# A nanobody against a DUF4192 domain-containing protein

The nanobody covers a largely helical surface of its target, a DUF4192 domain-containing protein from Actinomycetes. Nonpolar and aromatic side chains mingle there with charged ones, and a loop near the target's amino terminus completes the site.

Target sequence: MGVYENPSQVPHGLADEALTAALEGTDQALEPSSVLVGLALYDDDRVFVERWCCRVARDSADLWLVATASLCLGHLARRFGYLEPQSVVLVRQLAERPDLDGRVLSALDDVTFFLEEPPDPGGAEARQLVR

Starting nanobody: QLQLVETGGGLVKPGGSLRLSCVVSGFTISRFYMAWVRQAPGKELEWVSTISDKRDEIYYEDSVRGRFTISTDNAKNTLYLQMSSLKPEDTAVYYCARIYFYGPGGRGYFDPWGQGTQVTVSS

In silico complex, binder last:
């Protein structure tokens, strides 16, 4: 095993170019899964990042990239405590696909844990609703 | 809210042993892949070991295989690294982390990770 570094956040214009090229199947200088991970870990504009994750997860023919976009939705759930309802539905739908791997299950676990199931200290007040 | 706290480091002579502990709060370790990584002074981060969410896949960096054992106690939400036959080159800050894999070639990244615990192996 070699050296690991978390990918860096890139400016939105570069992210737009790289992820558009990835969806169109054209060459690009930035590796699209690294772009998504850097945005999901460090970019403060949840709406911008969430929209790209959902577009990639729906539209990419690259199953590795779809799984990465799903992971990134889990990171947004953790960081912001919120996703749009359609994004939560999308992660659940992707977790049912047999052609996707365990990264989508990790995403579903993060979404479920950070949006829907706060720690349960007792029975009567478990499952506080988020509004 | 997420917190990973490493303990158990210290000064030990070559050939000695230490057990590192990582107490996790804010997520359940049995649902994720967990890892130990280390960083020696002036060096880049080096992956040490990974354990899968079901504990049925365990991996070690070649230089520690046979000397280090990764394990968990899910009831305590705690990750361990048992280190034996320690060598001066094992000197580093050891971090506990949640690990994800992405992209071609199985690249990994860590999120989150702890503050680290210092291990010093010296005569």
């Amino acid at each position: 095993m070699g050296v690991y570094e978390n990918p860096s956040q890139v400016p939105h214009g570069l992210a737009d170019e790289a992820l558009t090229a990835a969806l169109e199947g054209t060459d690009q200088a930035l590796e699209p899964s690294s772009v998504l991970v850097g945005l999901a870990l460090y970019d403060d504009d949840r709406v911008f990042v969430e929209r790209w994750c959902c577009r990639v997860a729906r539209d990419s023919a690259d199953l590795w990239l779809v799984a990465t976009a799903s992971l990134c939705l889990g990171h947004l759930a953790r960081r912001f405590g919120y996703l749009e309802p359609q994004s939560v539905v999308l992660v659940r739908q992707l977790a049912e696909r047999p052609d996707l791997d365990g990264r989508v299950l990790s995403a579903l676990d993060d979404v479920t844990f950070f949006l829907e199931e706060p720690p349960d200290p007792g029975g009567a007040e478990a499952r506080q609703l988020v509004r | 809210q997420l917190q990973l706290v490493e303990t158990g480091g210290g000064l030990v002579k070559p050939g000695g042993s230490l057990r590192l502990s990582c107490v996790v709060s804010g997520f359940t370790i049995s649902r994720f892949y967990m890892a130990w990584v280390r960083q020696a002074p002036g060096k880049e981060l080096e992956w040490v070991s990974t354990i899968s969410d079901k504990r049925d896949e365990i991996y070690y960096e070649d230089s520690v295989r046979g000397r280090f054992t990764i394990s968990t106690d899910n009831a305590k939400n705690t990750l361990y690294l048992q280190m034996s036959s320690l060598k001066p080159e094992d000197t580093a800050v050891y971090y506990c982390a949640r690990i994800y894999f992405y992209g071609p070639g199985g690249r990994g990244y860590f999120d989150p990770w702890g503050q680290g615990t210092q291990v010093t192996v010296s005569s």

Residues are numbered sequentially along each chain, not by an antibody scheme. Most starting contacts come from the nanobody's third binding loop, CDR3, with others from CDR1 and the framework. All structures and binding effects described here are computed, and none has been measured. Each trial makes one or more replacements in the parent, the best design so far.

## Trial 1: tyrosine 100 to phenylalanine

In CDR3, Tyr100 rests against the target's Leu71 and His75 and hydrogen-bonds to its Asp110. With phenylalanine, the modelled interaction gets stronger, and this design becomes the parent. The ring keeps both packing partners without the hydrogen bond, suggesting that the hydroxyl does not repay the cost of shedding water.

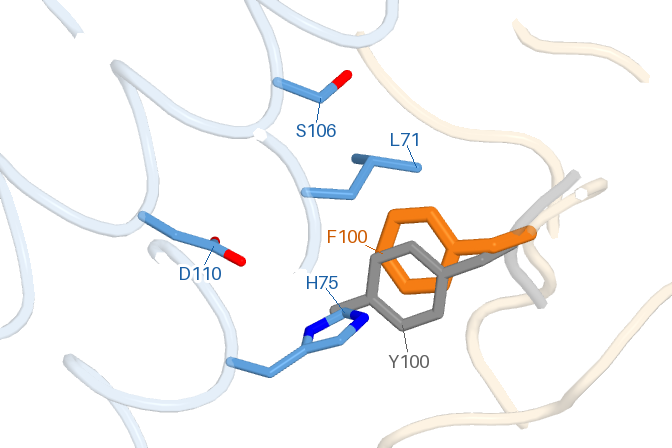
Tyrosine 100 to phenylalanine, with the old side chain gray, the new one orange, and target residues Leu71, His75, Ser106 and Asp110 blue. Here and below, any dashes link polar atoms that lie close in one sampled model; the text goes by what most predictions agree on, which may be fewer bonds.

## Trial 2: threonine 28 to proline, phenylalanine 32 to leucine, serine 52 to asparagine

In the parent, Phe32 of CDR1 lies against target Ser106, while Thr28 in CDR1 and Ser52 in CDR2 make no lasting contact. Together the replacements strengthen the modelled interaction, and all three are carried forward.

None of the new residues holds the target steadily. However, binder Phe27 now meets target Phe113, and binder Arg98 is no longer close to the like charge of target Arg78. The benefit may therefore be indirect, and it cannot be assigned to any one replacement.

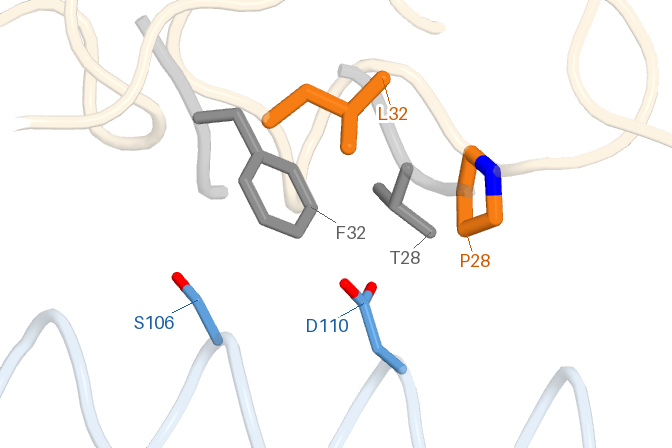
Phenylalanine 32 to leucine and threonine 28 to proline, with target Ser106 and Asp110.

## Trial 3: asparagine 52 to serine, isoleucine 99 to leucine, phenylalanine 100 to tyrosine

Of these three residues, only Phe100 has steady target partners, Leu71 and His75. The modelled interaction becomes much weaker, so the parent stays. Binder Leu99 and Tyr59 reach target Tyr4 and Met1, respectively, but Tyr100 keeps only His75. The restored hydroxyl probably contributes to the loss, given the first trial, although its share is not isolated.

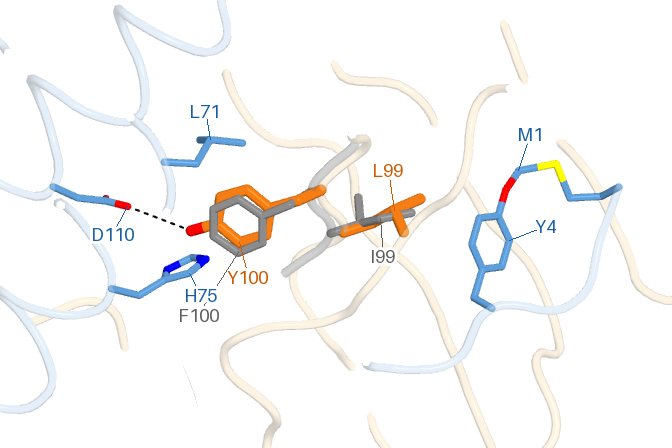
Phenylalanine 100 to tyrosine and isoleucine 99 to leucine, with target Tyr4, Leu71 and His75.

## Trial 4: glycine 103 to aspartate

Gly103 in CDR3 just grazes target Trp64. Aspartate greatly weakens the modelled interaction and is not kept. It makes only glancing contact with target Glu31 and Trp64, and the nanobody shifts on the surface. Repulsion from Glu31 could be responsible, as could the loss of a backbone shape that glycine adopts easily.

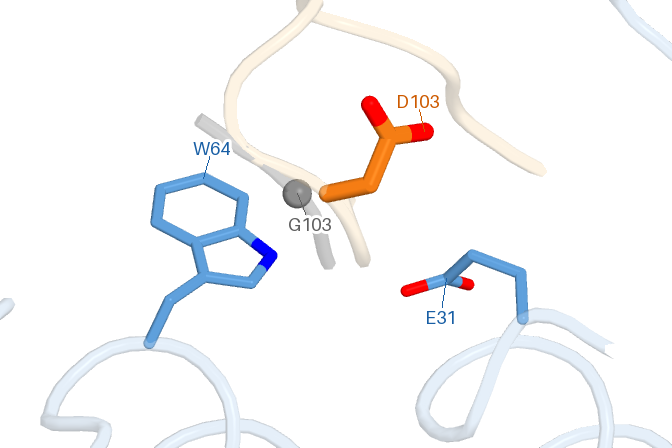
Glycine 103 to aspartate, with target Glu31 and Trp64.

## Trial 5: arginine 31 to histidine

Arg31 in CDR1 forms a salt bridge with target Asp109. The modelled interaction is about as strong with histidine, and the parent is retained. His31 finds no stable partner, while binder Arg98 gains a hydrogen bond to target Ser106. Either that bond compensates, or the bridge is worth little, as is common for ion pairs exposed to water.

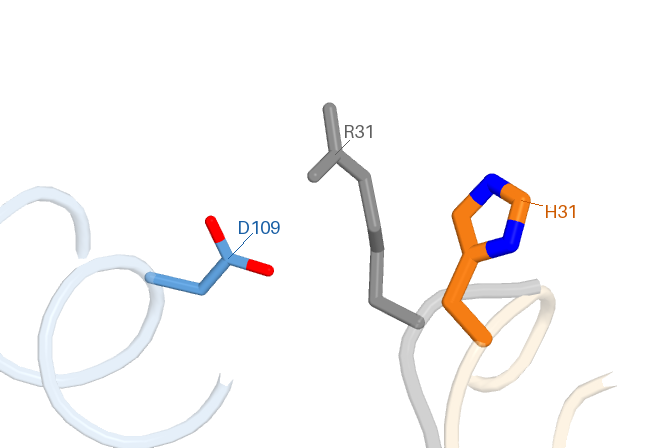
Arginine 31 to histidine, with target Asp109.

## Trial 6: phenylalanine 100 to arginine

The ring of Phe100 lies against target Leu71 and His75. Arginine leaves the modelled interaction far weaker and is dropped. The nanobody can no longer be placed reliably, so there are no new contacts to interpret. A flexible, charged side chain is probably a poor substitute for a nonpolar ring beside leucine.

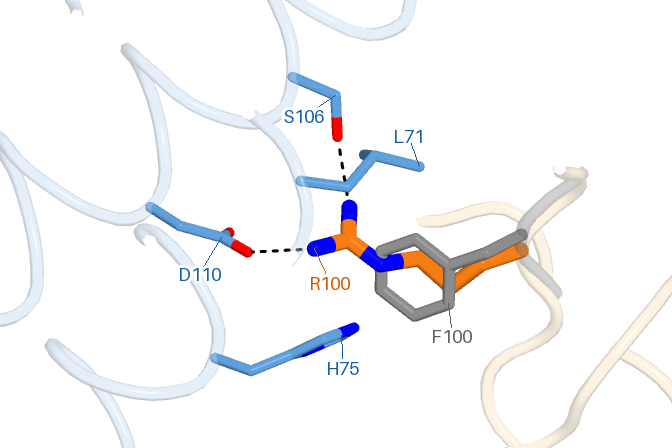
Phenylalanine 100 to arginine, with target Leu71, His75, Ser106 and Asp110.

## Trial 7: aspartate 111 to tyrosine

Asp111 in CDR3 touches target Leu41 and forms a salt bridge with target Arg78. The modelled interaction gets weaker with tyrosine, so aspartate stays. Tyr111 packs against both partners and hydrogen-bonds to Arg78, which binder Pro112 now also touches. The added packing apparently fails to make up for the lost charge pairing.

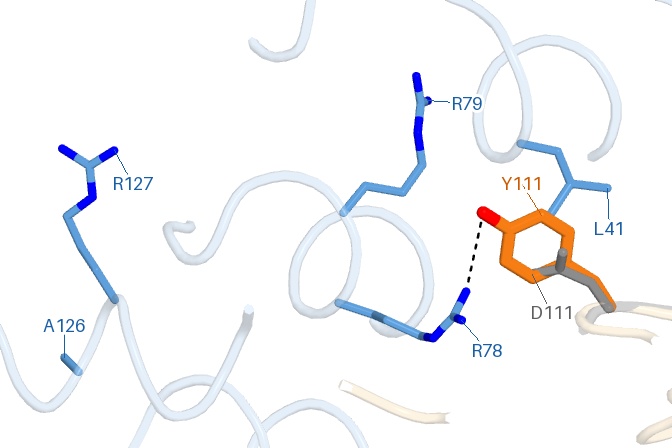
Aspartate 111 to tyrosine, with target residues including Leu41 and Arg78.

## Trial 8: glycine 26 to isoleucine, arginine 31 to asparagine, glycine 106 to tryptophan

In CDR1, Gly26 brushes target Phe113 and Arg31 pairs with target Asp109, while Gly106 in CDR3 has no regular partner. The combination leaves the modelled interaction essentially unchanged and is not adopted.

Ile26 and Trp106 settle against target Phe113 and Trp64, respectively. Asn31 loses the salt bridge, and binder Arg98 again bonds to target Ser106. Gains and losses may cancel, or each may simply be small.

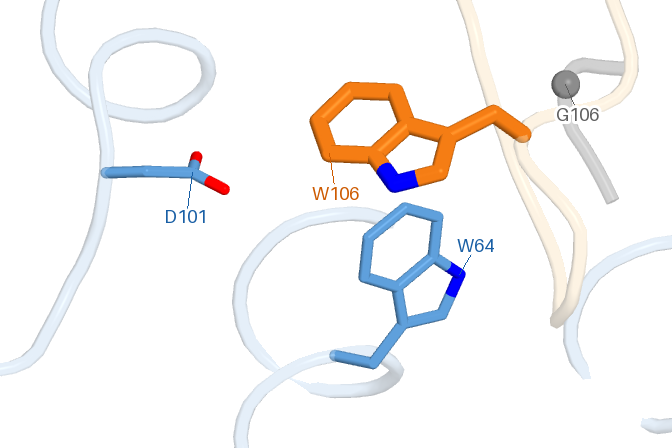
Glycine 106 to tryptophan, with target Trp64 and Asp101.

## Trial 9: phenylalanine 100 to tyrosine, tyrosine 102 to threonine, proline 104 to valine

Within CDR3, Phe100 touches target Leu71 and His75, and Pro104 touches target Trp64. Tyr102 nestles among the target's Pro7, Ser33, Ser34 and Val37, hydrogen-bonding to Ser34. A weaker modelled interaction results, and the parent stands.

Tyr100 and Val104 preserve their predecessors' contacts, but Thr102 offers only a backbone hydrogen bond to target Thr68. Losing the ring at 102 is a plausible cause, though tyrosine at 100 is already unfavorable on its own.

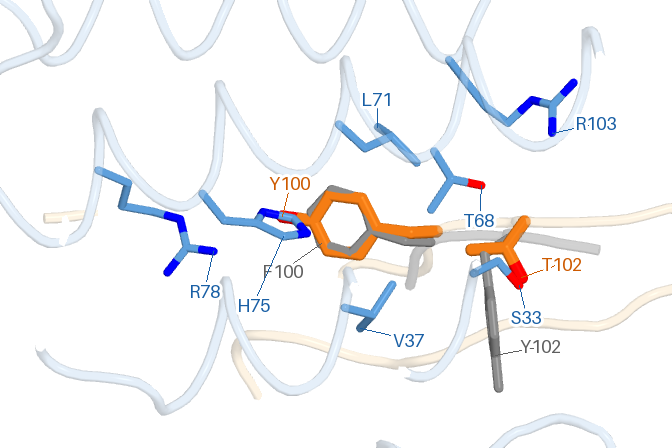
Tyrosine 102 to threonine and phenylalanine 100 to tyrosine, with target Ser33, Val37, Thr68, Leu71 and His75.

## Trial 10: phenylalanine 101 to tyrosine

Phe101 in CDR3 only skims target Leu71 and Arg103. Tyrosine makes no appreciable difference to the modelled interaction, and phenylalanine remains. The new ring leans on target Tyr4. A hydroxyl seems easier to accommodate here than at position 100, perhaps because this ring is less closely held.

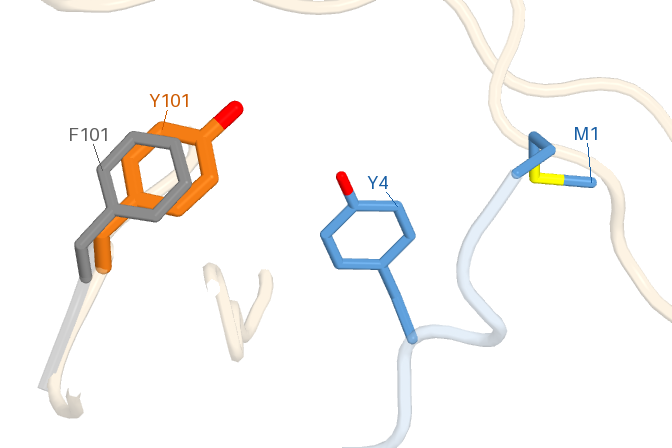
Phenylalanine 101 to tyrosine, with target Met1 and Tyr4.

## Trial 11: proline 104 to tryptophan

Pro104 sits against target Trp64. The strength of the modelled interaction holds steady with tryptophan, and the parent is unchanged. Trp104 meets the same partner and no other, which suggests that proline already supplies the useful packing.

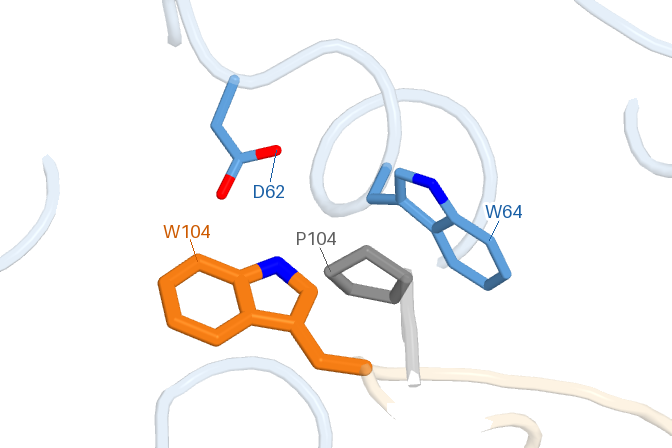
Proline 104 to tryptophan, with target Asp62 and Trp64.

## Trial 12: arginine 31 to valine, phenylalanine 100 to tyrosine, tyrosine 109 to aspartate

Arg31 pairs with target Asp109, and Phe100 contacts target Leu71 and His75. The binder's Tyr109, in CDR3, lies among target Asn6, Val37, Leu41 and His75 and hydrogen-bonds to the histidine. The modelled interaction weakens sharply, and the replacements are discarded.

No dependable arrangement of the complex emerges. Exchanging the well-packed Tyr109 for a short, charged residue is a likely cause, but its effect cannot be separated from the other two.

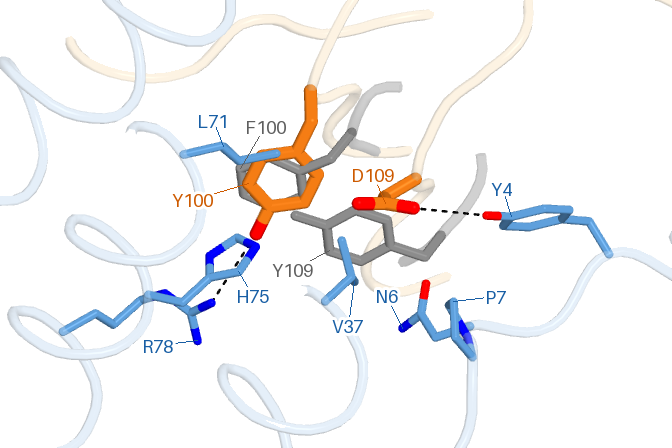
Tyrosine 109 to aspartate and phenylalanine 100 to tyrosine, with target Asn6, Val37, Leu41, Leu71 and His75.

## Trial 13: phenylalanine 100 to valine

Phe100 spans target Leu71 and His75. With valine the modelled interaction is much weaker, so the ring stays. The nanobody's position on the target becomes uncertain. Nonpolar character alone seems insufficient: taken with tyrosine and arginine, valine points to a need for the reach and flat face of a ring without a polar tip.

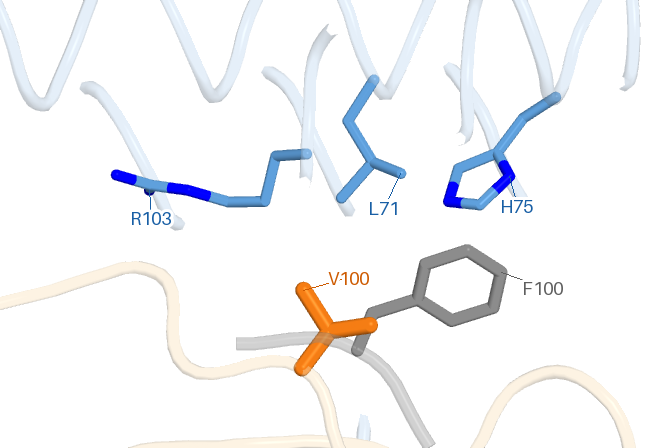
Phenylalanine 100 to valine, with target Leu71, His75 and Arg103.

## Trial 14: glycine 108 to glutamate

Gly108 in CDR3 makes faint contact with target Glu5. Glutamate strengthens the modelled interaction, giving a new parent. The backbone of Glu108 hydrogen-bonds to target Tyr4, and framework Glu44 comes to rest on target Val3. Since Glu108 forms no salt bridge, the gain may reflect better seating against the target's amino-terminal loop.

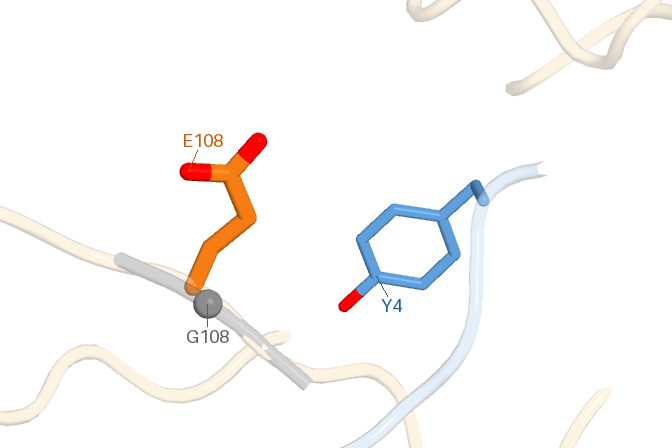
Glycine 108 to glutamate, with target Tyr4.

## Trial 15: isoleucine 29 to valine

Ile29 in CDR1 has no persistent contact with the target. The modelled interaction stays much the same, and isoleucine is retained. Val29 is likewise disengaged, so the interface probably does not register the missing carbon.

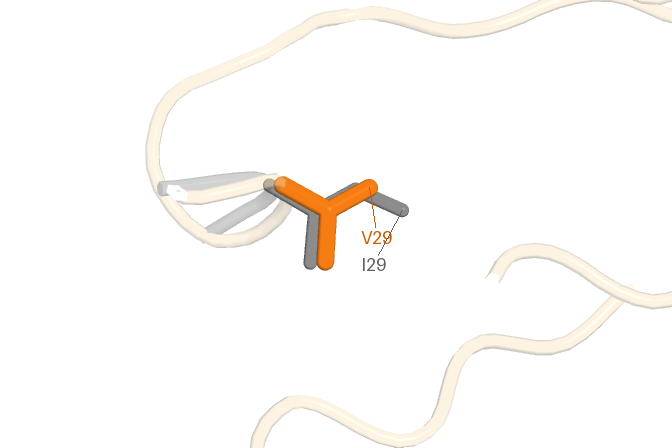
Isoleucine 29 to valine, with no target residue near enough to be drawn.

## Trial 16: isoleucine 29 to valine, glutamate 108 to glycine, aspartate 111 to asparagine

Ile29 lies off the interface, Glu108 bonds through its backbone to target Tyr4, and Asp111 engages target Leu41 and Arg78. This set weakens the modelled interaction and is not carried forward.

Asn111 still touches Leu41, but a hydrogen bond takes the place of the salt bridge to Arg78. Gly108 forms a backbone-to-backbone hydrogen bond with target Glu5. The nanobody shifts: its Ile99 and Phe101 meet target Tyr4, while its Pro28 and Glu44 leave target Phe113 and Val3. Because Val29 is neutral alone, undoing the gain at 108 and removing the charge at 111 are the likelier causes.

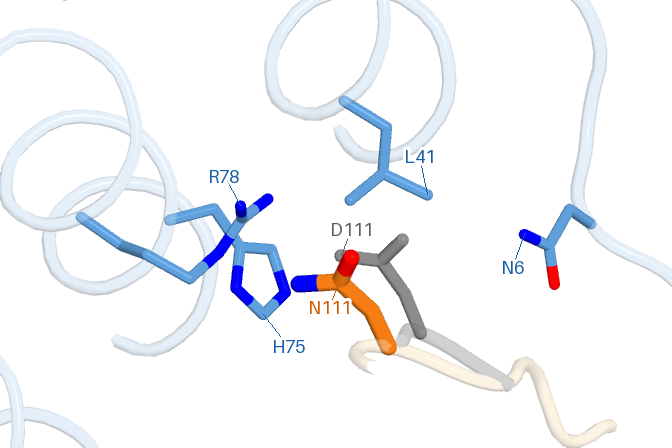
Aspartate 111 to asparagine, with target Asn6, Leu41, His75 and Arg78.

## Trial 17: arginine 98 to aspartate

Arg98, at the base of CDR3, forms a salt bridge with target Asp110. Reversing its charge makes the modelled interaction far weaker, and the parent is kept.

Asp98 pairs with target Arg78 instead, and the nanobody moves. Binder Phe100 gains target Val37 and Cys72, and binder Phe101 gains target Thr68. Binder Tyr102, however, loses its packing against target Pro7 and Ser33 and its hydrogen bond to Ser34. The new ion pair may draw the loop out of a better fit.

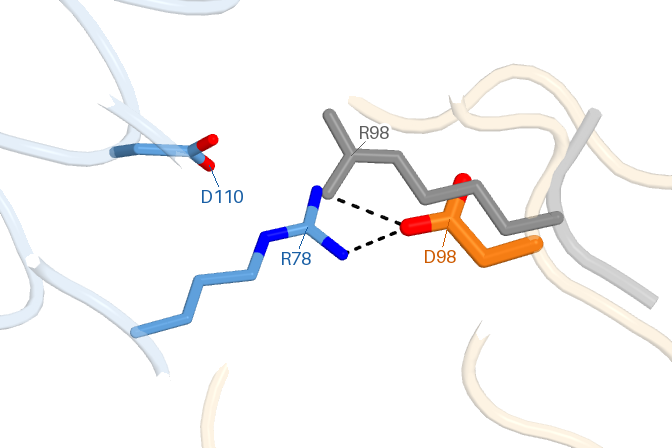
Arginine 98 to aspartate, with target Arg78 and Asp110.

## The resulting design

The best design is the one from trial 14. It carries threonine 28 to proline, phenylalanine 32 to leucine, serine 52 to asparagine, tyrosine 100 to phenylalanine and glycine 108 to glutamate. Its modelled interaction is far stronger than that of the starting nanobody, and its interface is predicted with moderate confidence.

Final nanobody: QLQLVETGGGLVKPGGSLRLSCVVSGFPISRLYMAWVRQAPGKELEWVSTINDKRDEIYYEDSVRGRFTISTDNAKNTLYLQMSSLKPEDTAVYYCARIFFYGPGGREYFDPWGQGTQVTVSS

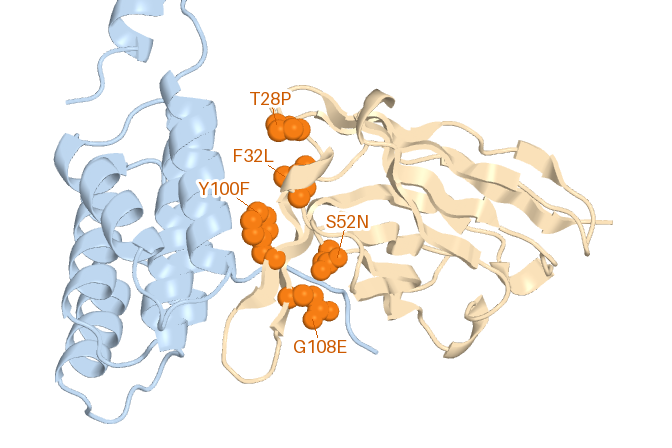
The whole final complex, with the target pale blue, the binder pale orange and the side chains that differ from the start as orange spheres.

## What this target wants from a binder

The predictions favor a CDR3 that lays aromatic rings against the target's helices. The clearest preference is for phenylalanine at 100, against target Leu71 and His75. Binder Tyr102 and Tyr109 combine broad packing with hydrogen bonds to target Ser34 and His75, respectively, and appear worth keeping, although neither is replaced alone.

Around these rings, the models favor complementary charges: binder Arg98 opposite target Asp110, and binder Asp111 opposite target Arg78. Binder Arg107 also pairs with target Glu31, but its importance is untested. Glutamate is preferred to glycine at 108, which joins binder Phe110 and Glu44 along the target's amino-terminal loop. Pro28, Leu32 and Asn52 are supported only as a group.

The predictions argue against tyrosine, arginine or valine at binder position 100, aspartate at 98 or 103, and loss of the negative charge at 111. Positions 29, 31, 101 and 104 tolerate the single replacements tried, and extra bulk against target Trp64 brings no evident predicted gain. On this surface, added contacts alone do not ensure a stronger modelled interaction, especially when they come at the expense of the CDR3 rings or charge pairs.